# Editing a minibinder against a Cohnella methyl-accepting chemotaxis protein

Target, a methyl-accepting chemotaxis protein from Cohnella: MRADSLDNLERLNQLERQADAIRGIVRAIREIAGQTQLLSLNAAIEAAHAGEFGRGFEVVASEVRKLSSQVQEAAKKANSEVEAVVARMAEIGSGTKRAQSSAGESLRRLQDAVEAFRRIEESARRLDERSETPVGG

Starting binder: DDDDDDDLDDELREIKARQRRIFKRLRRQMKKTGPGDGGVAEIFREIFRHLVKLDDIIDDVLAARAR

Predicted starting complex, target first:
Amino acid sequence: MRADSLDNLERLNQLERQADAIRGIVRAIREIAGQTQLLSLNAAIEAAHAGEFGRGFEVVASEVRKLSSQVQEAAKKANSEVEAVVARMAEIGSGTKRAQSSAGESLRRLQDAVEAFRRIEESARRLDERSETPVGG
Amino acid sequence: DDDDDDDLDDELREIKARQRRIFKRLRRQMKKTGPGDGGVAEIFREIFRHLVKLDDIIDDVLAARAR
């Protein structure tokens, strides 16, 4: 009885940490998309002030804003999937064995997504380090 | 009833397709404008760098999901 309860608590804690890691990656993607959206708004304003030279840039700014919104919606969907898995994991903690295998399969798919997002975050960090060091040859 | 995995992949592919159209259009505008347009061109160069990062990210996500 004590060993089973302790194993369940450890598994729940591990899943919570994984969910927090995924939330962090999703937040980073949403921040990049938000910054891009703000830049595109500023670009639209500057393009409007540039008159005839700015007309083509206004179209690009509008397209970038739409893209940023699509990225934010995709990140929001990914976050909702994480929250749904966490809710199912909480039900497992109340002692339901059958939910364990369904949650395990969902977690495996999320772990694959987390690894992909982690590589994205690492690539962004490398790009920031290169920005602090001038590109040489 | 709905296949959520296919919906997200389709959405990511649509984002990539839109990015490619934006890249082509921005390149044409930058050629037409030349270096004299300072502020507008600099803002769009910064947007270009963000879009390149995002395109790489989406490629990695699609590749990981295909495994």
């Amino acid at each position: 009885m004590r060993a089973d309860s302790l194993d369940n608590l450890e598994r729940l804690n591990q899943l919570e940490r994984q969910a927090d890691a995924i939330r962090g990656i999703v937040r980073a993607i949403r921040e990049i998309a938000g910054q891009t959206q703000l830049l595109s708004l500023n670009a639209a304003i500057e393009a409007a002030h540039a008159g005839e030279f700015g007309r083509g840039f206004e179209v690009v700014a509008s397209e970038v804003r739409k893209l940023s919104s699509q990225v934010q919606e995709a990140a929001k969907k990914a976050n909702s999937e994480v929250e749904a898995v966490v809710a199912r994991m909480a039900e497992i903690g109340s002692g339901t064995k059958r939910a364990q295998s369904s949650a395990g399969e969902s977690l495996r798919r999320l772990q694959d997504a987390v690894e992909a997002f982690r590589r994205i975050e690492e690539s962004a960090r490398r790009l920031d380090e290169r920005s602090e060091t001038p590109v040489g040859g | 009833d709905d296949d959520d995995d296919d919906d997200l992949d389709d959405e990511l592919r649509e984002i990539k397709a839109r990015q490619r159209r934006i890249f082509k259009r921005l390149r044409r505008q930058m050629k037409k404008t030349g270096p004299g347009d300072g502020g507008v061109a600099e803002i769009f160069r910064e947007i270009f760098r963000h879009l390149v990062k995002l395109d790489d990210i989406i490629d990695d996500v699609l590749a990981a999901r295909a495994r």

All structures here are computed, so every effect on binding is a prediction rather than a measurement.

## Candidate 1: L26P

What happens when proline replaces Leu26 in the binder's first helix?

Result: The candidate ranks worse. Neither it nor the starting design docks reliably, so contacts cannot explain why. Proline lacks a backbone amide hydrogen and may disrupt the helix.

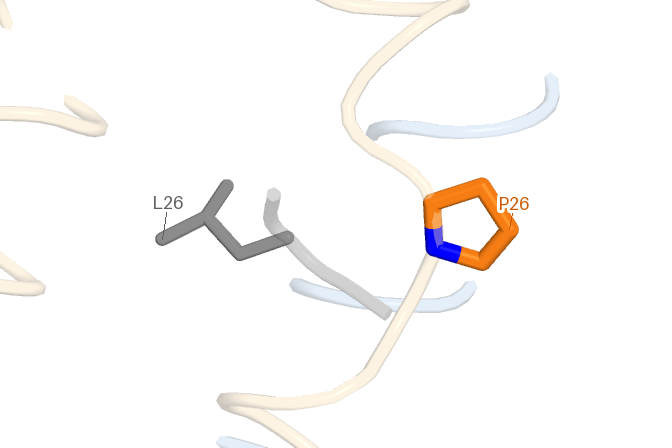
L26P with the old binder laid onto the new pose, old side chain gray and new one orange; no target residue, otherwise blue, is near enough to draw. Each close-up shows one of several predicted models, with close polar atoms joined by dashes; only those that persist from model to model count as bonds in the text.

## Candidate 2: I47Y

How does tyrosine fare in place of Ile47, in the second helix?

Result: Predicted binding is reduced. A branched aliphatic side chain becomes a larger, hydroxyl-bearing ring, but with both poses uncertain, no contact can be blamed.

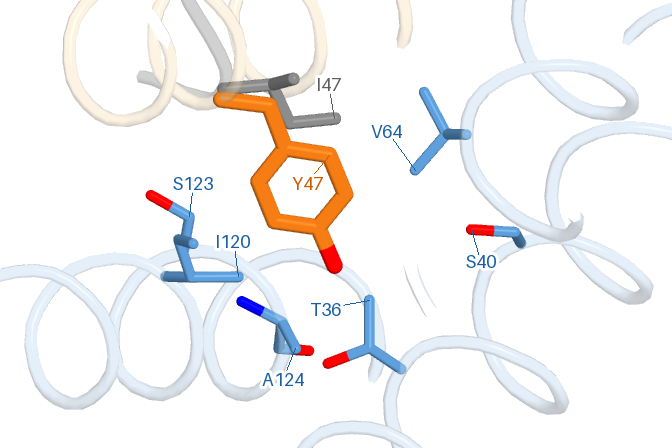
I47Y with the old binder laid onto the new pose, near target Thr36, Ser40, Val64 and Ile120.

## Candidate 3: V40M+I47S

What about a longer side chain at 40 and a small, polar one at 47, both in the second helix?

Result: The pair is inferior by the score. There is still no dependable pose, and the two effects cannot be separated. The starting design remains the parent sequence.

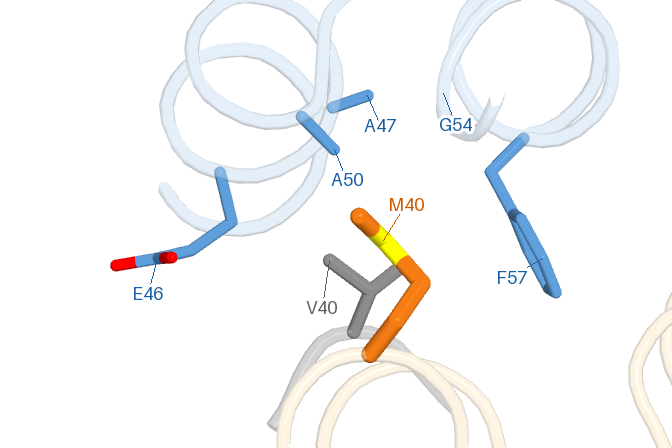
V40M beside target Glu46, Ala47, Ala50 and Phe57.

## Candidate 4: F23M+H50N

Suppose each helix gives up a ring, Phe23 for methionine and His50 for asparagine. What follows?

Result: Predicted binding is greatly improved, and a well-defined pose appears. Binder Asn50 rests against target Ile32 and hydrogen-bonds to target Thr36, while Met23 makes no consistent contact with the target.

A compact amide plausibly suits a spot where a hydroxyl borders nonpolar surface. Still, removing Phe23 could help indirectly, and neither edit is tested alone. Both are carried into the new parent sequence.

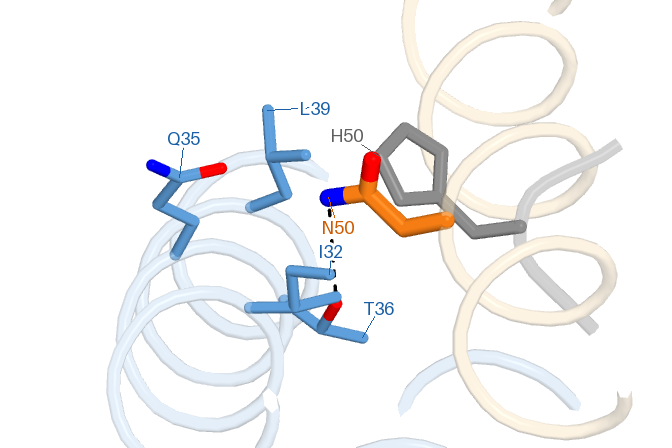
H50N among target Ile32, Gln35, Thr36 and Leu39.

## Candidate 5: L54W

One helical turn beyond Asn50, what does tryptophan do in place of Leu54?

Result: The candidate ranks far worse. Leu54 lies against target Ile29 and Ile32, whereas with Trp54 the binder can no longer be placed reliably. The rigid indole is probably too bulky for a spot that leucine fits.

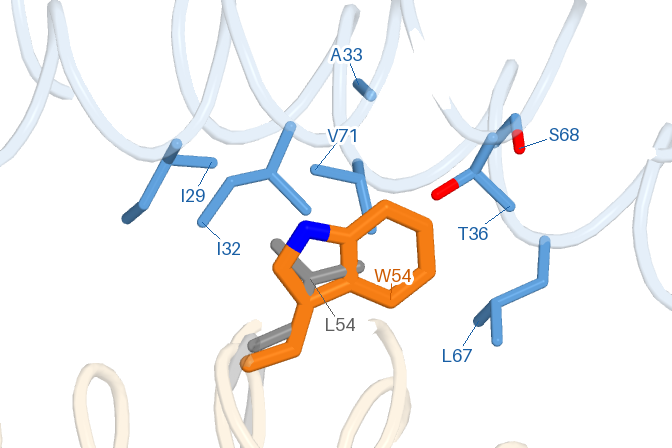
L54W with target Ile29, Ile32, Ala33, Thr36 and Val71.

## Candidate 6: L8Q+F44W

What if Leu8 in the first helix turns polar while Phe44 in the second gains a larger ring?

Result: Predicted affinity is much lower. Leu8 covers target Ala74, Lys77 and Ala78, but Gln8 only grazes target Glu81. Trp44 keeps the target partners of Phe44: Ala43, Phe57, Val60 and Ala61.

Elsewhere, binder Val40 loses target Phe57, binder Ile43 loses target Glu46, and binder Asp5 no longer sits near the similarly charged target Glu81. Losing the leucine's nonpolar contacts is a plausible cost, but the tryptophan may also displace its neighbours.

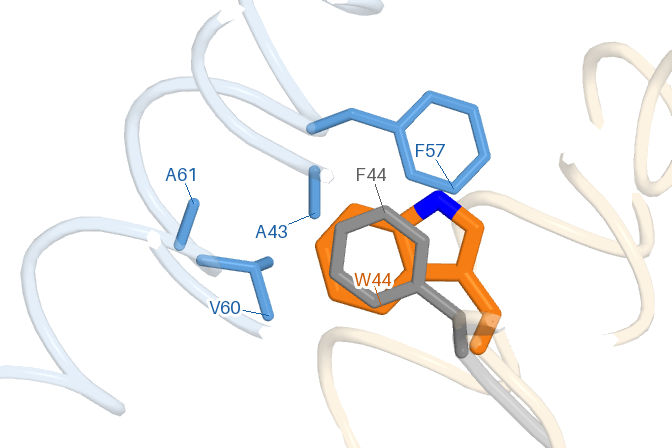
F44W with the old binder laid onto the new pose, facing target Ala43, Phe57, Val60 and Ala61.

## Candidate 7: Q29E

Does a negative charge at Gln29, late in the first helix, make a difference?

Result: Predicted binding is essentially unchanged. Glutamine and glutamate both lean on target Gly56 and Phe57. Their similar shapes probably matter more than charge beside these uncharged residues. The parent sequence keeps Gln29.

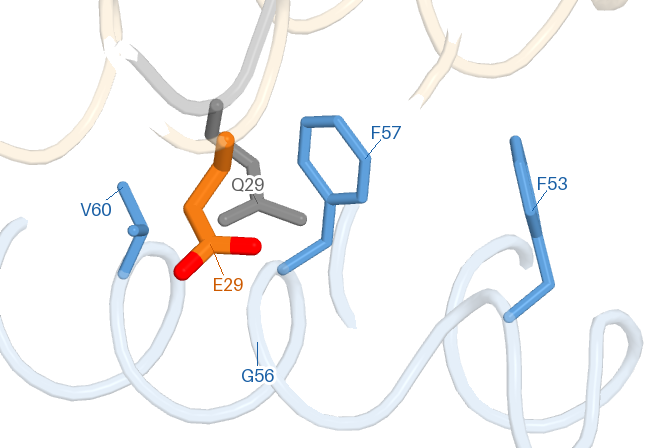
Q29E near target Phe53, Gly56, Phe57 and Val60.

## Candidate 8: L54F

How does position 54 respond to phenylalanine, a smaller aromatic than tryptophan?

Result: This edit is predicted to weaken binding sharply. Phe54 keeps target Ile32 but gives up Ile29, reaching target Ala33 and Val71 instead. New partners do not guarantee a better fit. With both rings faring badly, the site appears to prefer leucine's smaller, aliphatic shape.

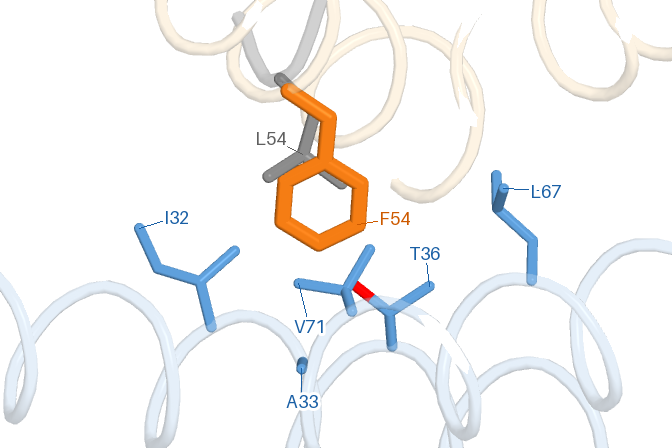
L54F with the old binder laid onto the new pose, among target Ile32, Ala33, Thr36, Leu67 and Val71.

## Candidate 9: I47F

What does phenylalanine do at position 47 of the current parent sequence?

Result: It is far inferior by the score. Ile47 nestles against target Leu39 and Val64, and with Phe47 the pose becomes uncertain. Tyrosine and serine, the latter paired with V40M, also ranked worse earlier. Together these suggest a need for a medium-sized aliphatic side chain.

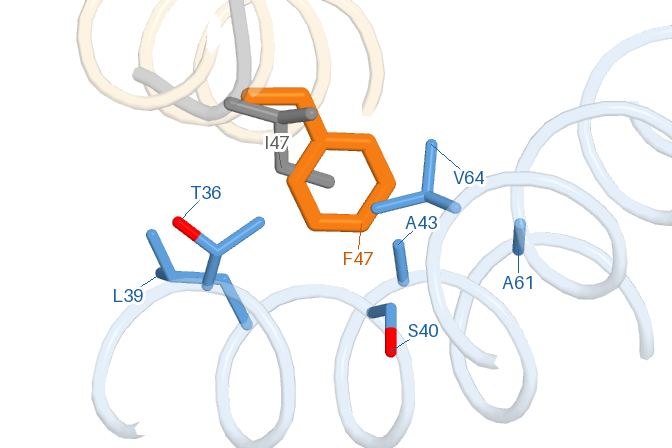
I47F laid onto the earlier design's pose, near target Thr36, Leu39, Ala43 and Val64.

## Candidate 10: L12Y+R65I

What comes of an aromatic at 12, early in the first helix, with isoleucine at 65, near the end of the second?

Result: Predicted binding is greatly reduced, and no trustworthy pose remains. In the parent sequence, Leu12 only brushes target Ala74, while Arg65 forms a salt bridge with target Glu81. Isoleucine cannot supply that charge pair, which may explain the drop, though the bulk of Tyr12 could also contribute.

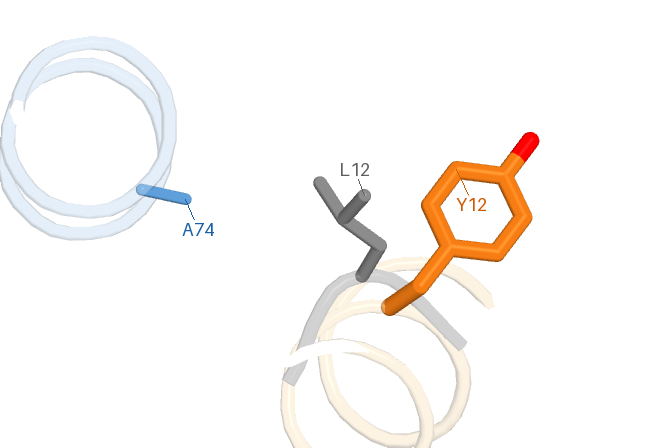
L12Y laid onto the earlier design's pose, beside target Ala74.

## Candidate 11: V40D+F44M

Early in the second helix, how do an acid at 40 and a flexible chain at 44 fare together?

Result: The candidate ranks far worse, and the binder shifts on the target. Val40 contacts target Glu46 and Phe57, but Asp40 hardly reaches Glu46. Met44 retains only target Phe57 from the patch that Phe44 covers, and binder Ile43 loses target Glu46.

Swapping a nonpolar side chain for a carboxylate near a glutamate is likely unfavorable, although this pairing does not isolate the effect.

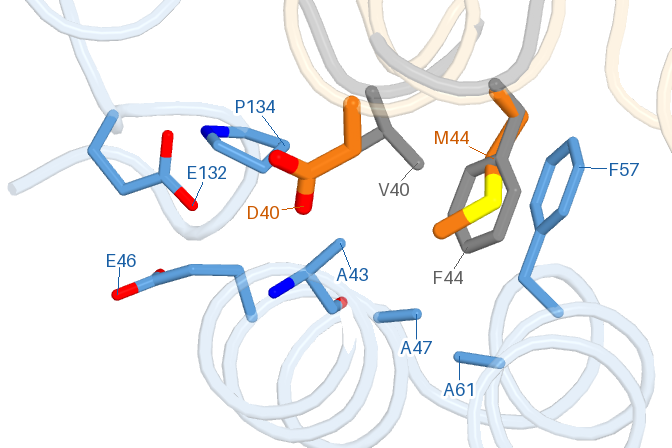
V40D+F44M with the old binder laid onto the new pose, near target Ala43, Glu46, Ala47, Phe57 and Ala61.

## Candidate 12: V61L

What does one extra carbon do at Val61, late in the second helix?

Result: Predicted affinity is much higher. Valine only skims target Ile25 and Ile29, whereas leucine settles against both. Binder Asp60 also gains contact with target Ile25, while binder Ile15 loses target Leu67.

Leucine's longer reach probably closes a hydrophobic gap, and its stronger preference for helices may help too. V61L joins F23M+H50N in the parent sequence.

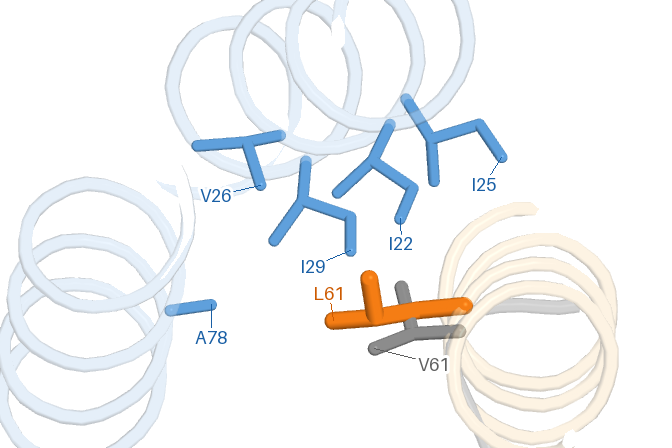
V61L among target Ile22, Ile25, Val26, Ile29 and Ala78.

## Candidate 13: Q29E

With Leu61 in place, how does glutamate at 29 compare?

Result: The ranking again stays about level. Glu29 meets target Gly56 and Phe57 just as glutamine does, and binder Arg25 picks up a contact with target Val59 to no evident benefit. The edit is not kept.

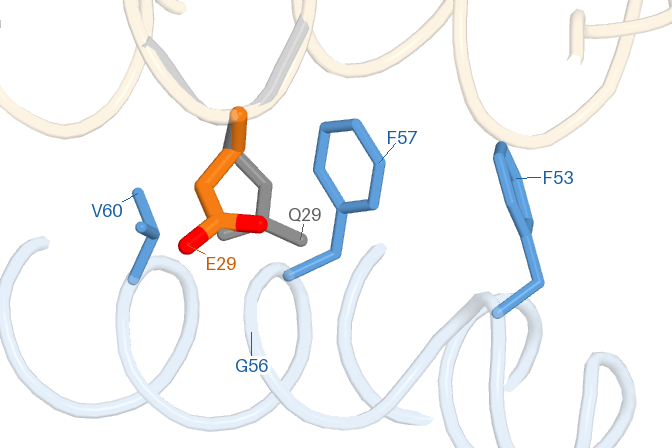
Q29E beside target Phe53, Gly56, Phe57 and Val60.

## Candidate 14: L8W+L51M

What happens when two leucines change, to tryptophan in the first helix and methionine in the second?

Result: The pair is predicted to weaken binding greatly. Trp8 holds target Lys77 and Ala78 but loses Ala74. Position 51 stays marginal, trading light contact with target Thr36 and Leu67 for light contact with Val64 and Leu67.

Binder Arg65 loses its salt bridge to target Glu81, binder Asp5 moves away from that glutamate, and binder Asp60 leaves target Ile25. The indole may unsettle this end of the interface, but Met51 cannot be ruled out.

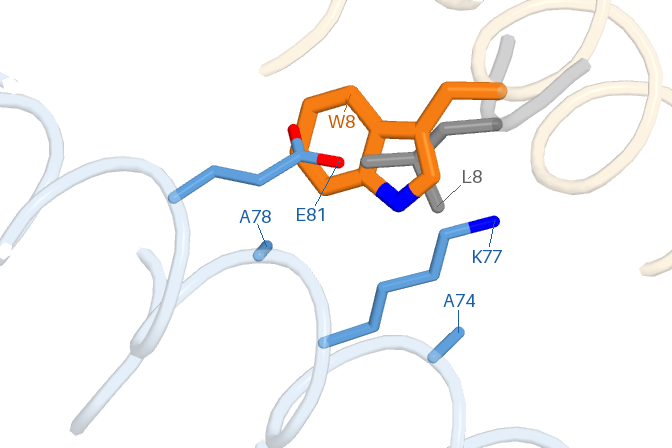
L8W against target Ala74, Lys77, Ala78 and Glu81.

## Candidate 15: I57L

Does it matter where the side chain branches at position 57, in the second helix?

Result: Predicted affinity is about the same. Leu57 preserves the contact of Ile57 with target Ile29 and adds target Ala28. Either isomer seems to supply enough nonpolar surface, and the parent sequence retains isoleucine.

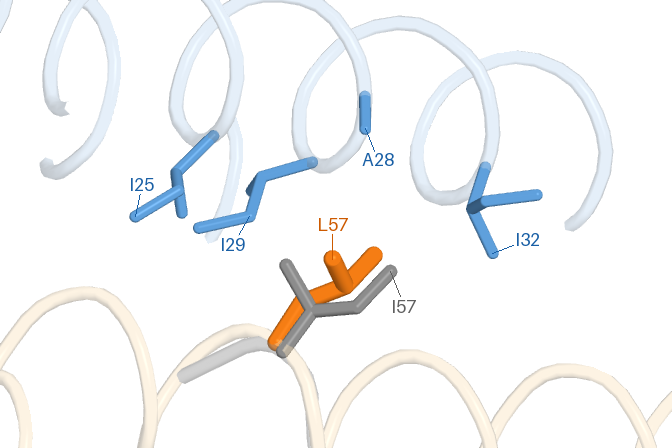
I57L near target Ile25, Ala28, Ile29 and Ile32.

## Candidate 16: F44G

What if Phe44 loses its side chain altogether?

Result: Predicted binding is roughly unchanged. Phe44 covers target Ala43, Phe57, Val60 and Ala61, while Gly44 scarcely meets Phe57. Binder Met30 and Thr33 also lose target Phe57, and the salt bridge to target Glu63 passes from binder Arg18 to Arg25.

The contacts do not explain why so much lost packing costs so little. The ring appears dispensable, so its removal alone is an unlikely explanation for the drop with V40D+F44M. The edit is not carried forward.

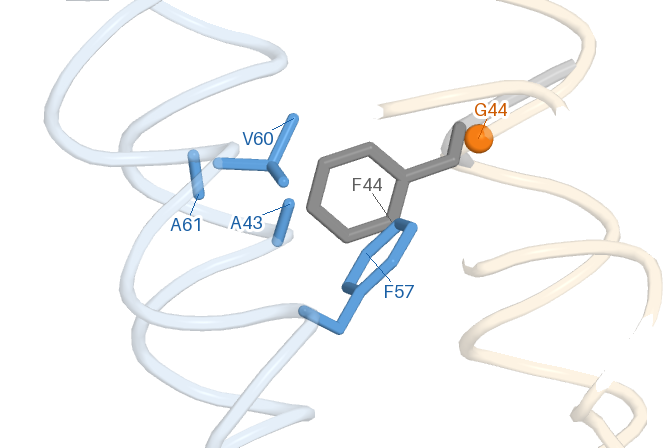
F44G opposite target Ala43, Phe57, Val60 and Ala61.

## The best design overall

Candidate 12, carrying F23M+H50N+V61L, ranks far better than the starting design and has a confidently predicted interface.

Final binder: DDDDDDDLDDELREIKARQRRIMKRLRRQMKKTGPGDGGVAEIFREIFRNLVKLDDIIDDLLAARAR

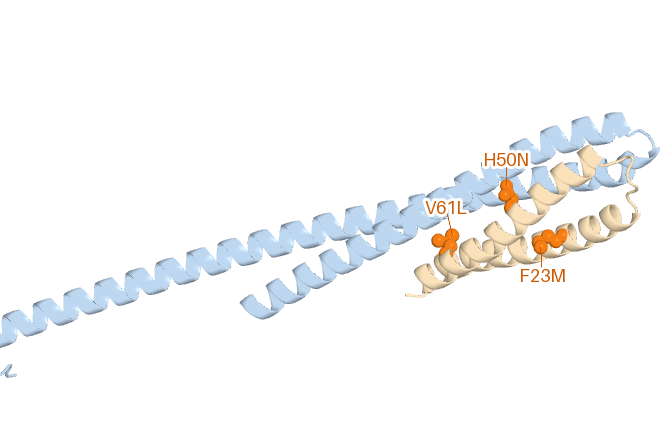
The final complex, with the target pale blue, the binder pale orange and the side chains that differ from the start as orange spheres.

## What this target wants from a binder

The predictions favor medium-sized aliphatic side chains along the binder's second helix: Ile47 against target Leu39 and Val64, Leu54 against target Ile29 and Ile32, and Leu61 against target Ile25 and Ile29. Leucine at 61 is the clearest single gain, while position 57 accepts isoleucine or leucine.

Among polar contacts, they favor keeping Asn50, which hydrogen-bonds to target Thr36, together with its companion edit Met23, and Arg65, which pairs with target Glu81. Leu8, on target Ala74, Lys77 and Ala78, and Val40, on target Glu46 and Phe57, also look worth preserving. All this evidence comes from paired edits.

The first helix adds Ile15, Ile22 and Leu26 along the target stretch from Phe57 to Val71, plus salt bridges from binder Glu11 to target Lys77 and binder Arg18 to target Glu63. These roles rest mainly on the modelled structure. Position 29 takes glutamine or glutamate, and position 44 tolerates glycine despite the many contacts of its phenylalanine.

The predictions argue against aromatic rings at 47 and 54, proline at 26 and, less certainly, an acid at 40 or a polar or bulky residue at 8. On this target they favor a close aliphatic fit over added bulk.